Recognition of an MmcQ-like protein by a minibinder

The surface covered by the binder on this MmcQ-like protein, from the Bacteroidota/Chlorobiota group, comprised several strands and neighbouring loops, with aromatic and aliphatic side chains set among basic ones. The binder was a helical protein of 64 residues. All structures and binding effects described here were computed, and none was measured.

Target sequence: MTLEDLRRFALSLPDTSEDMPFGPDILALRLHGKIFMLINLDVMPLRINLKCNPTRAVELRALYPQVTPGWHMNKKHWNSVTELELLPRGLVRSLICHSYNCVLSSLPMKERKSLYPVEESYTGGKSW

Starting binder: MKEEEIIEYFKKELGEEADFVQEKVNEGIKSVEDVKEFLENDGDVFFDDETIAELKKALKEVLQ

The predicted pose of the binder on its target:
């Protein structure tokens, strides 16, 4: 996935926005003010940073060398993902959706409004 | 903890965890309400669970 692919997919999810709150090298994708994806723009290959269930995060890190503990971030709840071209495209999309859903579940009831979790399916035969 | 001590603790911990963001974030932190808002929005991006718990405990004591 390219940067544009990542942006378009993330912004297609309900009630999302993007900004650059930490300077020109980091793009933030937010759900109701909370970050669900950070993209490091100053590195090649791109690094994306996604929230993840802690048990699932450890499992992903064991399966994929491209998935590591969050770089300069909370390492229990956040993964860094790089070399996206070496991962199945469906997997990267499912990880983005999972992060969105993690953030959605963390919102106060008032802020959730009528939003529902998005589908996280990855058709590669793994349940994640 | 007093309000100013909470703000100083926040800034110290942010600088230790995520120094690349601290300058931009700290410019927006003028009160304990700003610390509370940051924790609610972005706290678990940068801080470990212990730091979040300490800040929440301190905020509870001074905000209500």
């Amino acid at each position: 996935m390219t940067l544009e692919d990542l942006r378009r997919f993330a912004l297609s999810l309900p009630d999302t926005s993007e900004d650059m709150p930490f300077g020109p090298d980091i793009l933030a994708l937010r759900l109701h003010g909370k970050i669900f994806m950070l993209i490091n723009l100053d590195v090649m290959p791109l690094r994306i940073n996604l929230k993840c269930n802690p048990t699932r995060a450890v499992e992903l890190r064991a399966l994929y060398p491209q998935v590591t503990p969050g770089w300069h971030m909370n390492k229990k709840h956040w993964n860094s993902v790089t070399e996206l071209e070496l991962l199945p495209r469906g997997l990267v999309r499912s990880l983005i959706c999972h992060s969105y859903n993690c953030v959605l579940s963390s919102l106060p009831m008032k802020e959730r409004k009528s939003l529902y979790p998005v589908e996280e399916s990855y058709t590669g035969g793994k349940s994640w | 903890m007093k309000e100013e001590e909470i703000i100083e603790y926040f800034k110290k911990e942010l600088g230790e965890e995520a120094d690349f963001v601290q300058e931009k974030v700290n410019e927006g932190i003028k009160s304990v309400e700003d610390v509370k808002e940051f924790l609610e929005n972005d706290g678990d991006v940068f801080f470990d669970d212990e730091t979040i718990a300490e800040l929440k405990k301190a905020l509870k004591e001074v905000l209500q």

The first variant carried D42T in the binder's third helix, where Asp42 had formed a salt bridge with target Arg30 and touched Ile35. The predicted effect was positive, and the variant became the current lead. Thr42 gave up the bridge but kept Ile35, while binder Asn41 gained a backbone hydrogen bond to that residue, suggesting a better-seated main chain.

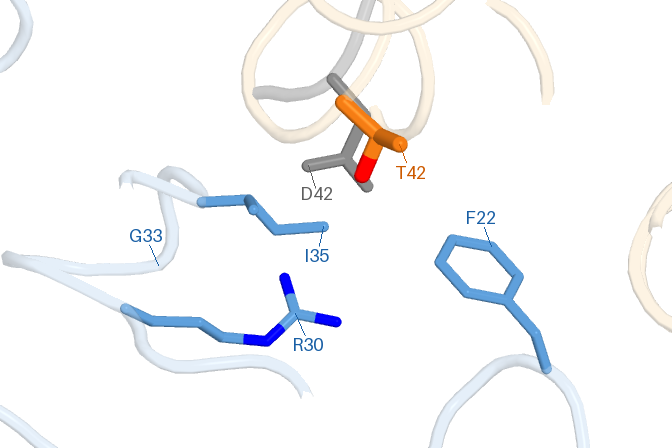
D42T, with the old side chain gray, the new one orange, and target Phe22, Arg30, Gly33 and Ile35 blue. Dashes in these pictures mark polar contacts in a single prediction; the description keeps to bonds found in a majority of the models.

Next came A18K, F46L and D49E. Ala18 had grazed target His72, Phe46 had rested against Phe22 and Met73, and Asp49 had paired with Lys76 and bonded to His77. This was a poorer predicted binder and was dropped. Lys18 found no steady partner, Leu46 made only glancing contacts and Glu49 lost the salt bridge, so both packing and charge pairing may have suffered.

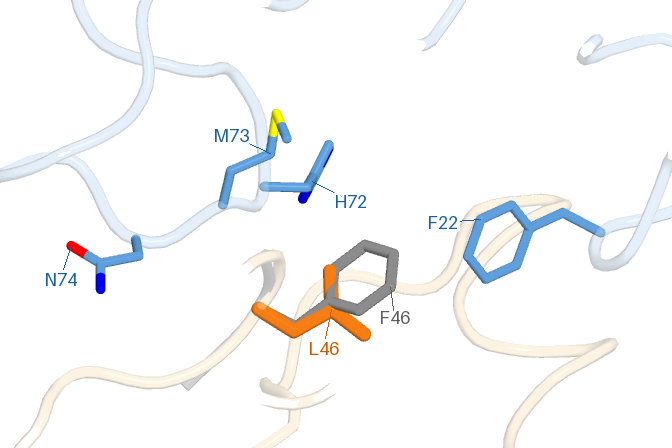
F46L beside target Phe22, His72, Met73 and Asn74.

E17Q and V21I changed a first-helix glutamate that brushed target His72 and Met73, and a second-helix valine lying against Phe22. A predicted gain made this the current lead. Gln17 still only brushed His72, and Ile21 stayed on Phe22. Elsewhere, binder Phe46 reached target Leu38 and binder Asp49 bonded to Asn74, but neither edit could be credited alone.

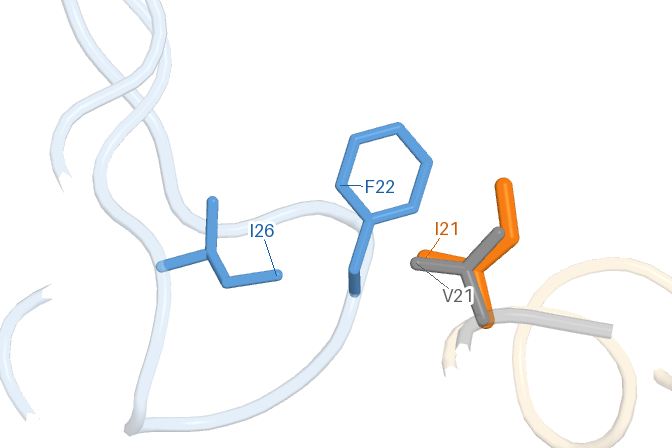
V21I beside target Phe22 and Ile26.

Q22L, K24Y and N41E followed. Gln22 had no steady partner, Lys24 lay against target Phe22, and Asn41 met Gly33 and the Ile35 backbone. The predicted effect was positive, and all three edits were kept. Tyr24 spread across target Phe22, Gly23 and Pro24, while Glu41 added a salt bridge to Arg30. Broader coverage of the loop and renewed charge pairing probably helped, whereas Leu22 stayed off the interface.

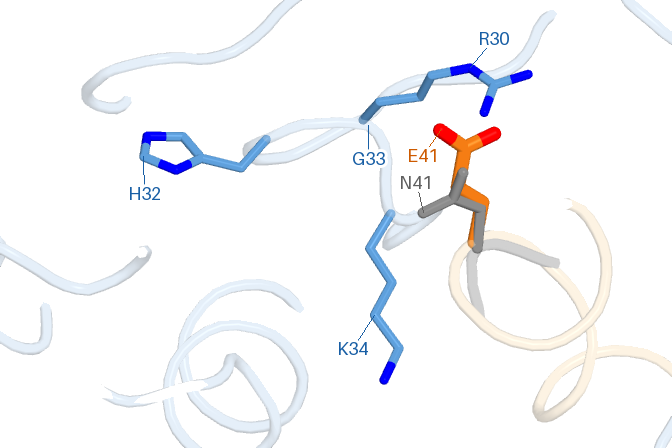
N41E with target Arg30, His32, Gly33 and Lys34.

V25L and E41D altered another binder contact with target Phe22 and the new partner of Arg30. The result was a predicted loss, and the current lead stood. Leu25 still touched Phe22, but Asp41 lost both the salt bridge and the Ile35 backbone bond. The shorter acid may have been unable to satisfy both at once.

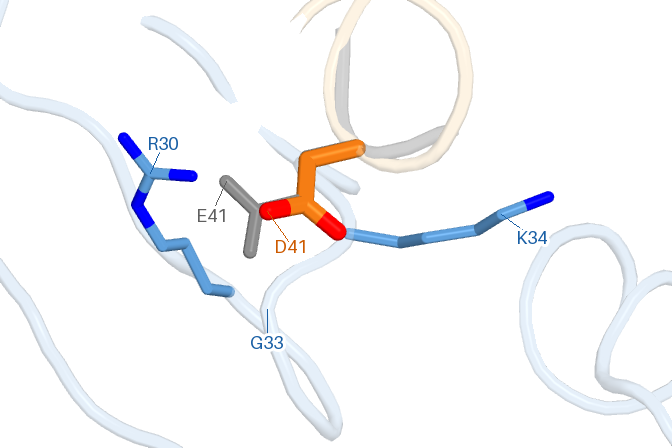
E41D with target Arg30, Gly33 and Lys34.

F10L changed a first-helix residue off the interface, and the accompanying I21V restored valine against target Phe22. This better predicted binder became the current lead. Leu10 made no steady contact and Val21 kept the same partner, so the contacts did not explain the gain.

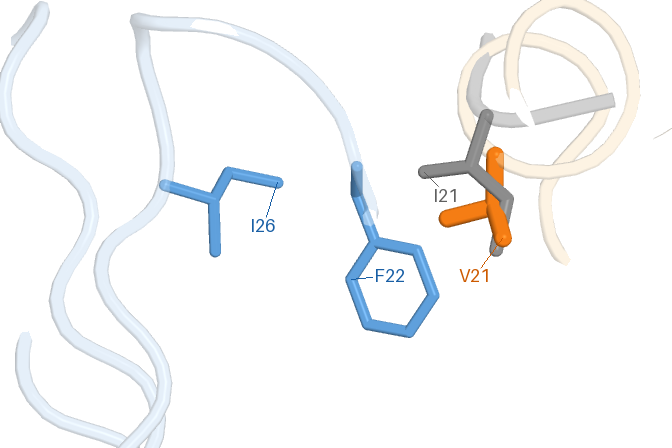
I21V beside target Phe22 and Ile26.

K12E and N26D placed acids at two binder positions without steady target contacts. Predicted binding was essentially unchanged, and neither edit was kept. Both new side chains likewise remained clear of the target.

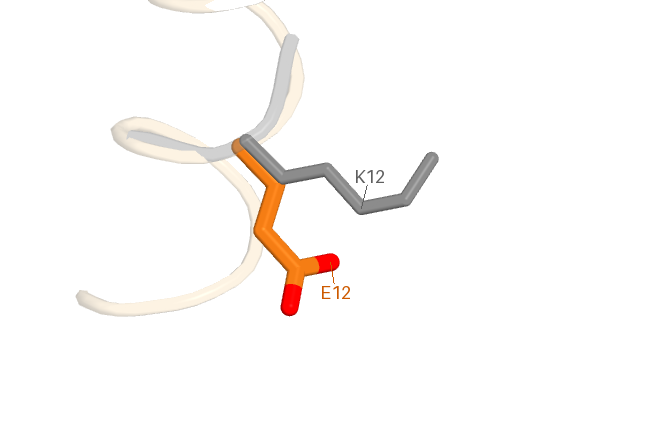
K12E, with no target residue near enough to draw.

Q17E, F20R and F46L came together. In the current lead, Gln17 engaged target His72 and Met73, Phe20 lay against Ile26, Trp71 and His72, and Phe46 met Phe22. The predicted loss was large. The binder could no longer be placed reliably, so no new contacts could be assigned. Removing two aromatic rings and bringing charge to a largely nonpolar patch was a plausible cause.

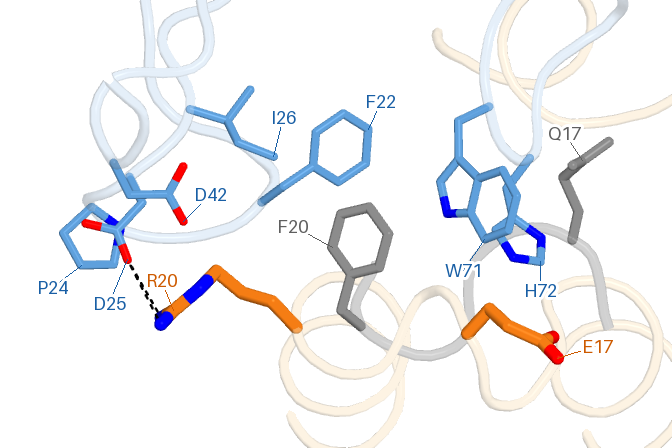
F20R and Q17E, with target residues including Phe22, Ile26, Trp71 and His72.

Q17V, V21I and E41K changed the binder's partners for target His72 and Met73, for Phe22, and for Arg30, respectively. The predicted effect was negative. Val17 and Ile21 preserved the packing, although the bond to the Met73 backbone disappeared. Lys41 kept its Ile35 backbone bond but lost the salt bridge, and its positive charge probably suited Arg30 poorly.

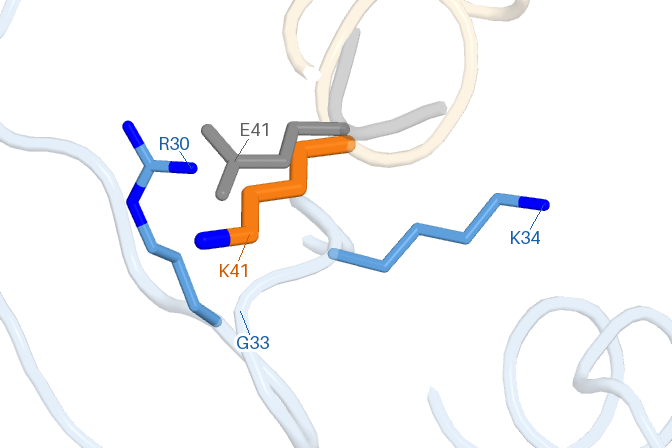
E41K with target Arg30, Gly33 and Lys34.

E37K and F47L replaced a third-helix glutamate off the interface and a loop phenylalanine whose backbone bonded to target Asn74. This was a far poorer predicted binder. Leu47 retained that bond, yet binder Gln17 lost its hydrogen bonds to target His72 and Met73, suggesting an indirect change in fit.

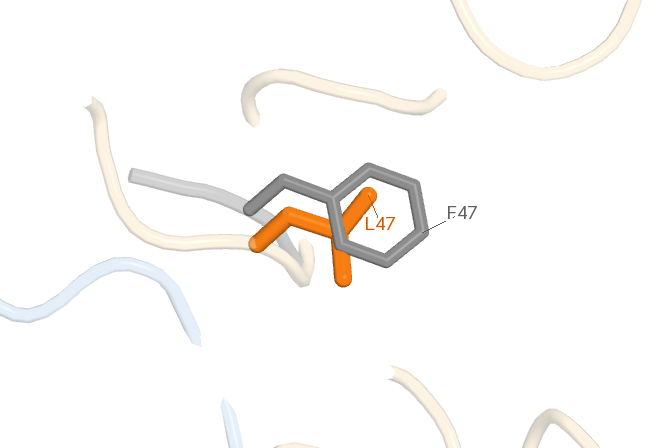
F47L, with no target residue within drawing range.

I29V was then paired with E37K, at binder positions that both lacked steady target contacts. A large predicted loss followed. The new residues also stayed off the target, but binder Tyr24 lost target Pro24 and binder Val25 lost Phe22. Altered packing or charge balance within the binder may have displaced its second helix.

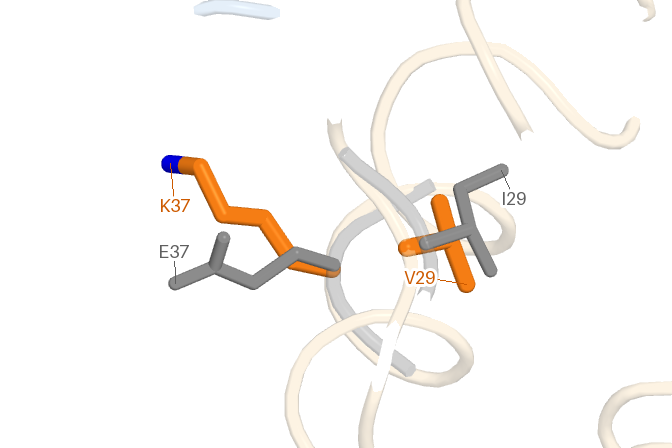
I29V and E37K, with no target residue close enough to show.

Q17S and E41K replaced the glutamine on target His72 and Met73 and the glutamate paired with Arg30. The predicted effect was strongly negative. Ser17 kept only a backbone bond to His72, Lys41 again lacked the salt bridge, and the second helix lost some loop contacts. A side chain too small to pack may have compounded the charge reversal.

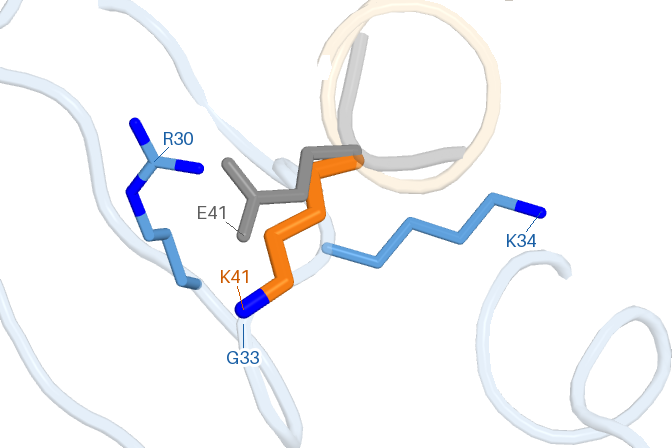
E41K beside target Arg30, Gly33 and Lys34.

F20G, Y24E and T42D exchanged the ring on target Ile26, Trp71 and His72, the ring across the Phe22 loop, and the threonine on Ile35. The predicted loss was large. Gly20 had no steady contact, and Glu24 only skimmed the loop. Binder Asp42 took over target Arg30 from Glu41, a trade that apparently could not offset the missing aromatic surface.

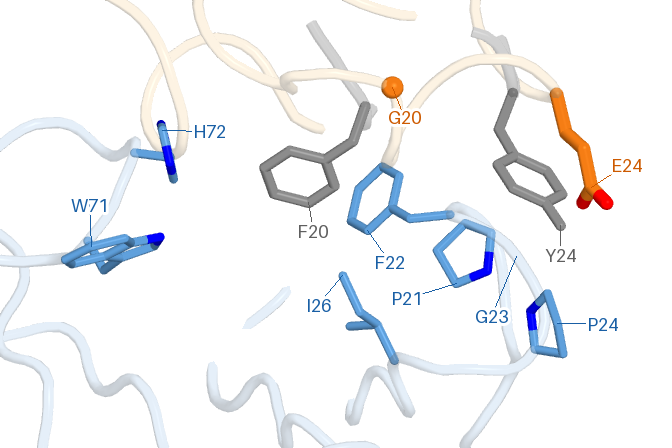
Y24E and F20G, with target residues including Phe22, Pro24, Ile26 and Trp71.

Q17K, Y24K and E41Y altered the binder's contacts with target His72 and Met73, the Phe22 loop, and Arg30. The variant was a much poorer predicted binder. Lys17 retained only its backbone bond, and Lys24 missed Pro24. Tyr41 touched target Gly33 and Lys34 without the salt bridge or the Ile35 bond, so several losses probably added up.

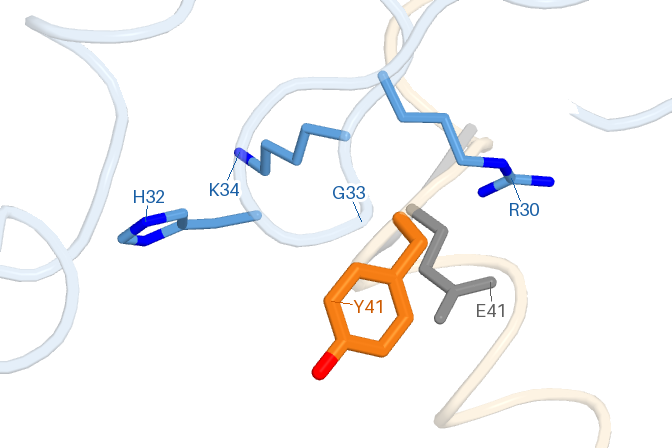
E41Y with target Arg30, His32, Gly33 and Lys34.

F20K, Y24F and E41D changed the residues facing the target's Trp71 patch, Phe22 loop and Arg30. A large predicted loss resulted. The binder shifted, with Lys20 pairing with the target's Asp42 and Phe24 touching only Phe22. Asp41 reached Arg30 this time but again lacked the Ile35 bond. Replacing a nonpolar anchor with a charge may have driven the shift, though that edit was not isolated.

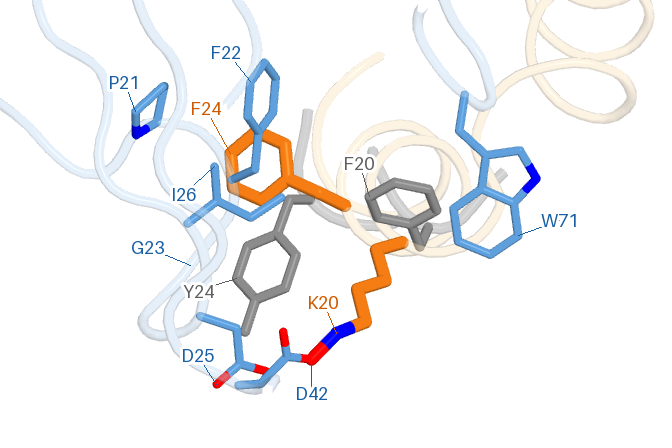
Y24F and F20K, with target residues including Phe22, Ile26, Asp42 and Trp71.

Y9K alone replaced a first-helix tyrosine that had no steady target partner. The predicted effect was about neutral, and the current lead stayed. Lys9 also lay off the interface, at a position that seemed tolerant of charge.

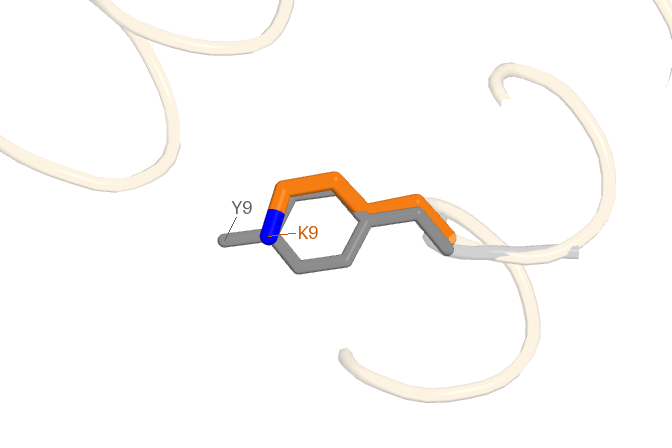
Y9K, with no target residue near enough to draw.

F47L was next made alone, at the loop residue whose backbone bonded to target Asn74. The predicted effect was strongly negative. The bond survived, but binder Gln17 lost most of its hold on target His72 and Met73. The phenyl ring therefore probably supported the binder's own shape in a way that leucine could not.

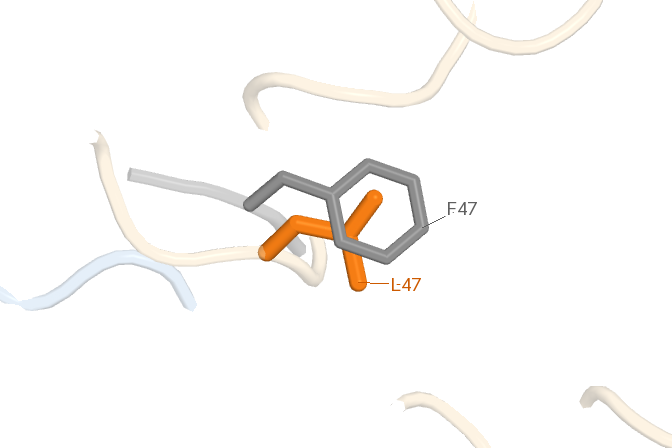
F47L, with no target residue close enough to show.

T51V changed a fourth-helix threonine outside the interface. Predicted binding remained about the same, and the edit was not kept. Val51 found no target partner, and a new hydrogen bond from binder Asp49 to target His77 brought no evident benefit.

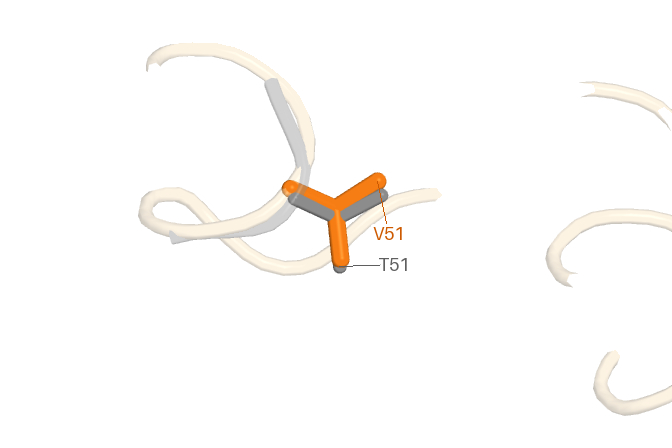
T51V, with no target residue within drawing range.

F47L and D48S altered adjacent loop residues, the first bonded through its backbone to target Asn74 and the second just grazing it. The predicted loss was large, and no reliable placement of the binder emerged. Because F47L had caused a large predicted loss by itself, the contribution of D48S remained uncertain.

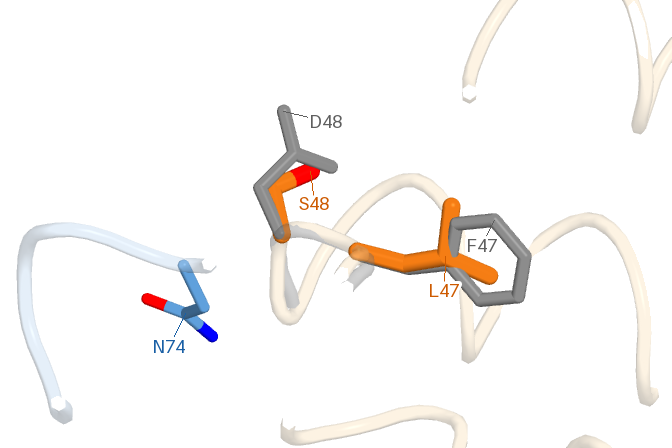
F47L and D48S beside target Asn74.

The best design was thus the lead established by F10L and I21V, a far better predicted binder than the start, with a confidently modelled interface. It carried F10L, E17Q, Q22L, K24Y, N41E and D42T, position 21 having returned to valine.

Final binder: MKEEEIIEYLKKELGEQADFVLEYVNEGIKSVEDVKEFLEETGDVFFDDETIAELKKALKEVLQ

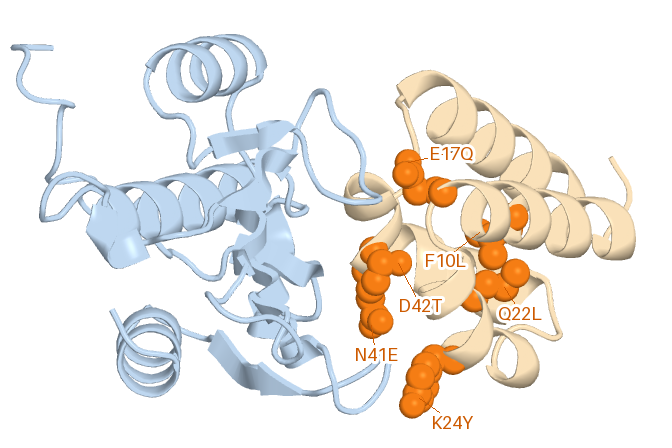
The final complex, with the target pale blue, the binder pale orange, and side chains that differ from the start as orange spheres.

The predictions favored a binder that covered the target's nonpolar patches with aromatic rings: Phe20 on Ile26, Trp71 and His72, and Tyr24 across Phe22, Gly23 and Pro24. Binder Val21, Val25 and Phe46 completed the cluster around target Phe22. Gln17 suited His72 and Met73 by combining packing with hydrogen bonding, while Glu41 paired with Arg30 and kept its backbone bond to Ile35, helped by threonine rather than aspartate at position 42. Binder Asp44 and Asp49 paired with target Lys51 and Lys76, and binder Val45 lay against Ile35, Met73 and Trp78, although none of these three was tested alone.

The predictions disfavored variants with glycine or a positive charge at position 20, a charge at 24, or aspartate, lysine or tyrosine at 41, with the caveat that these edits always had company. E37K appeared only in variants with large predicted losses but was never isolated. The clearest single-edit preference was to keep Phe47, whose ring mattered to predicted binding even though the residue met the target through its backbone.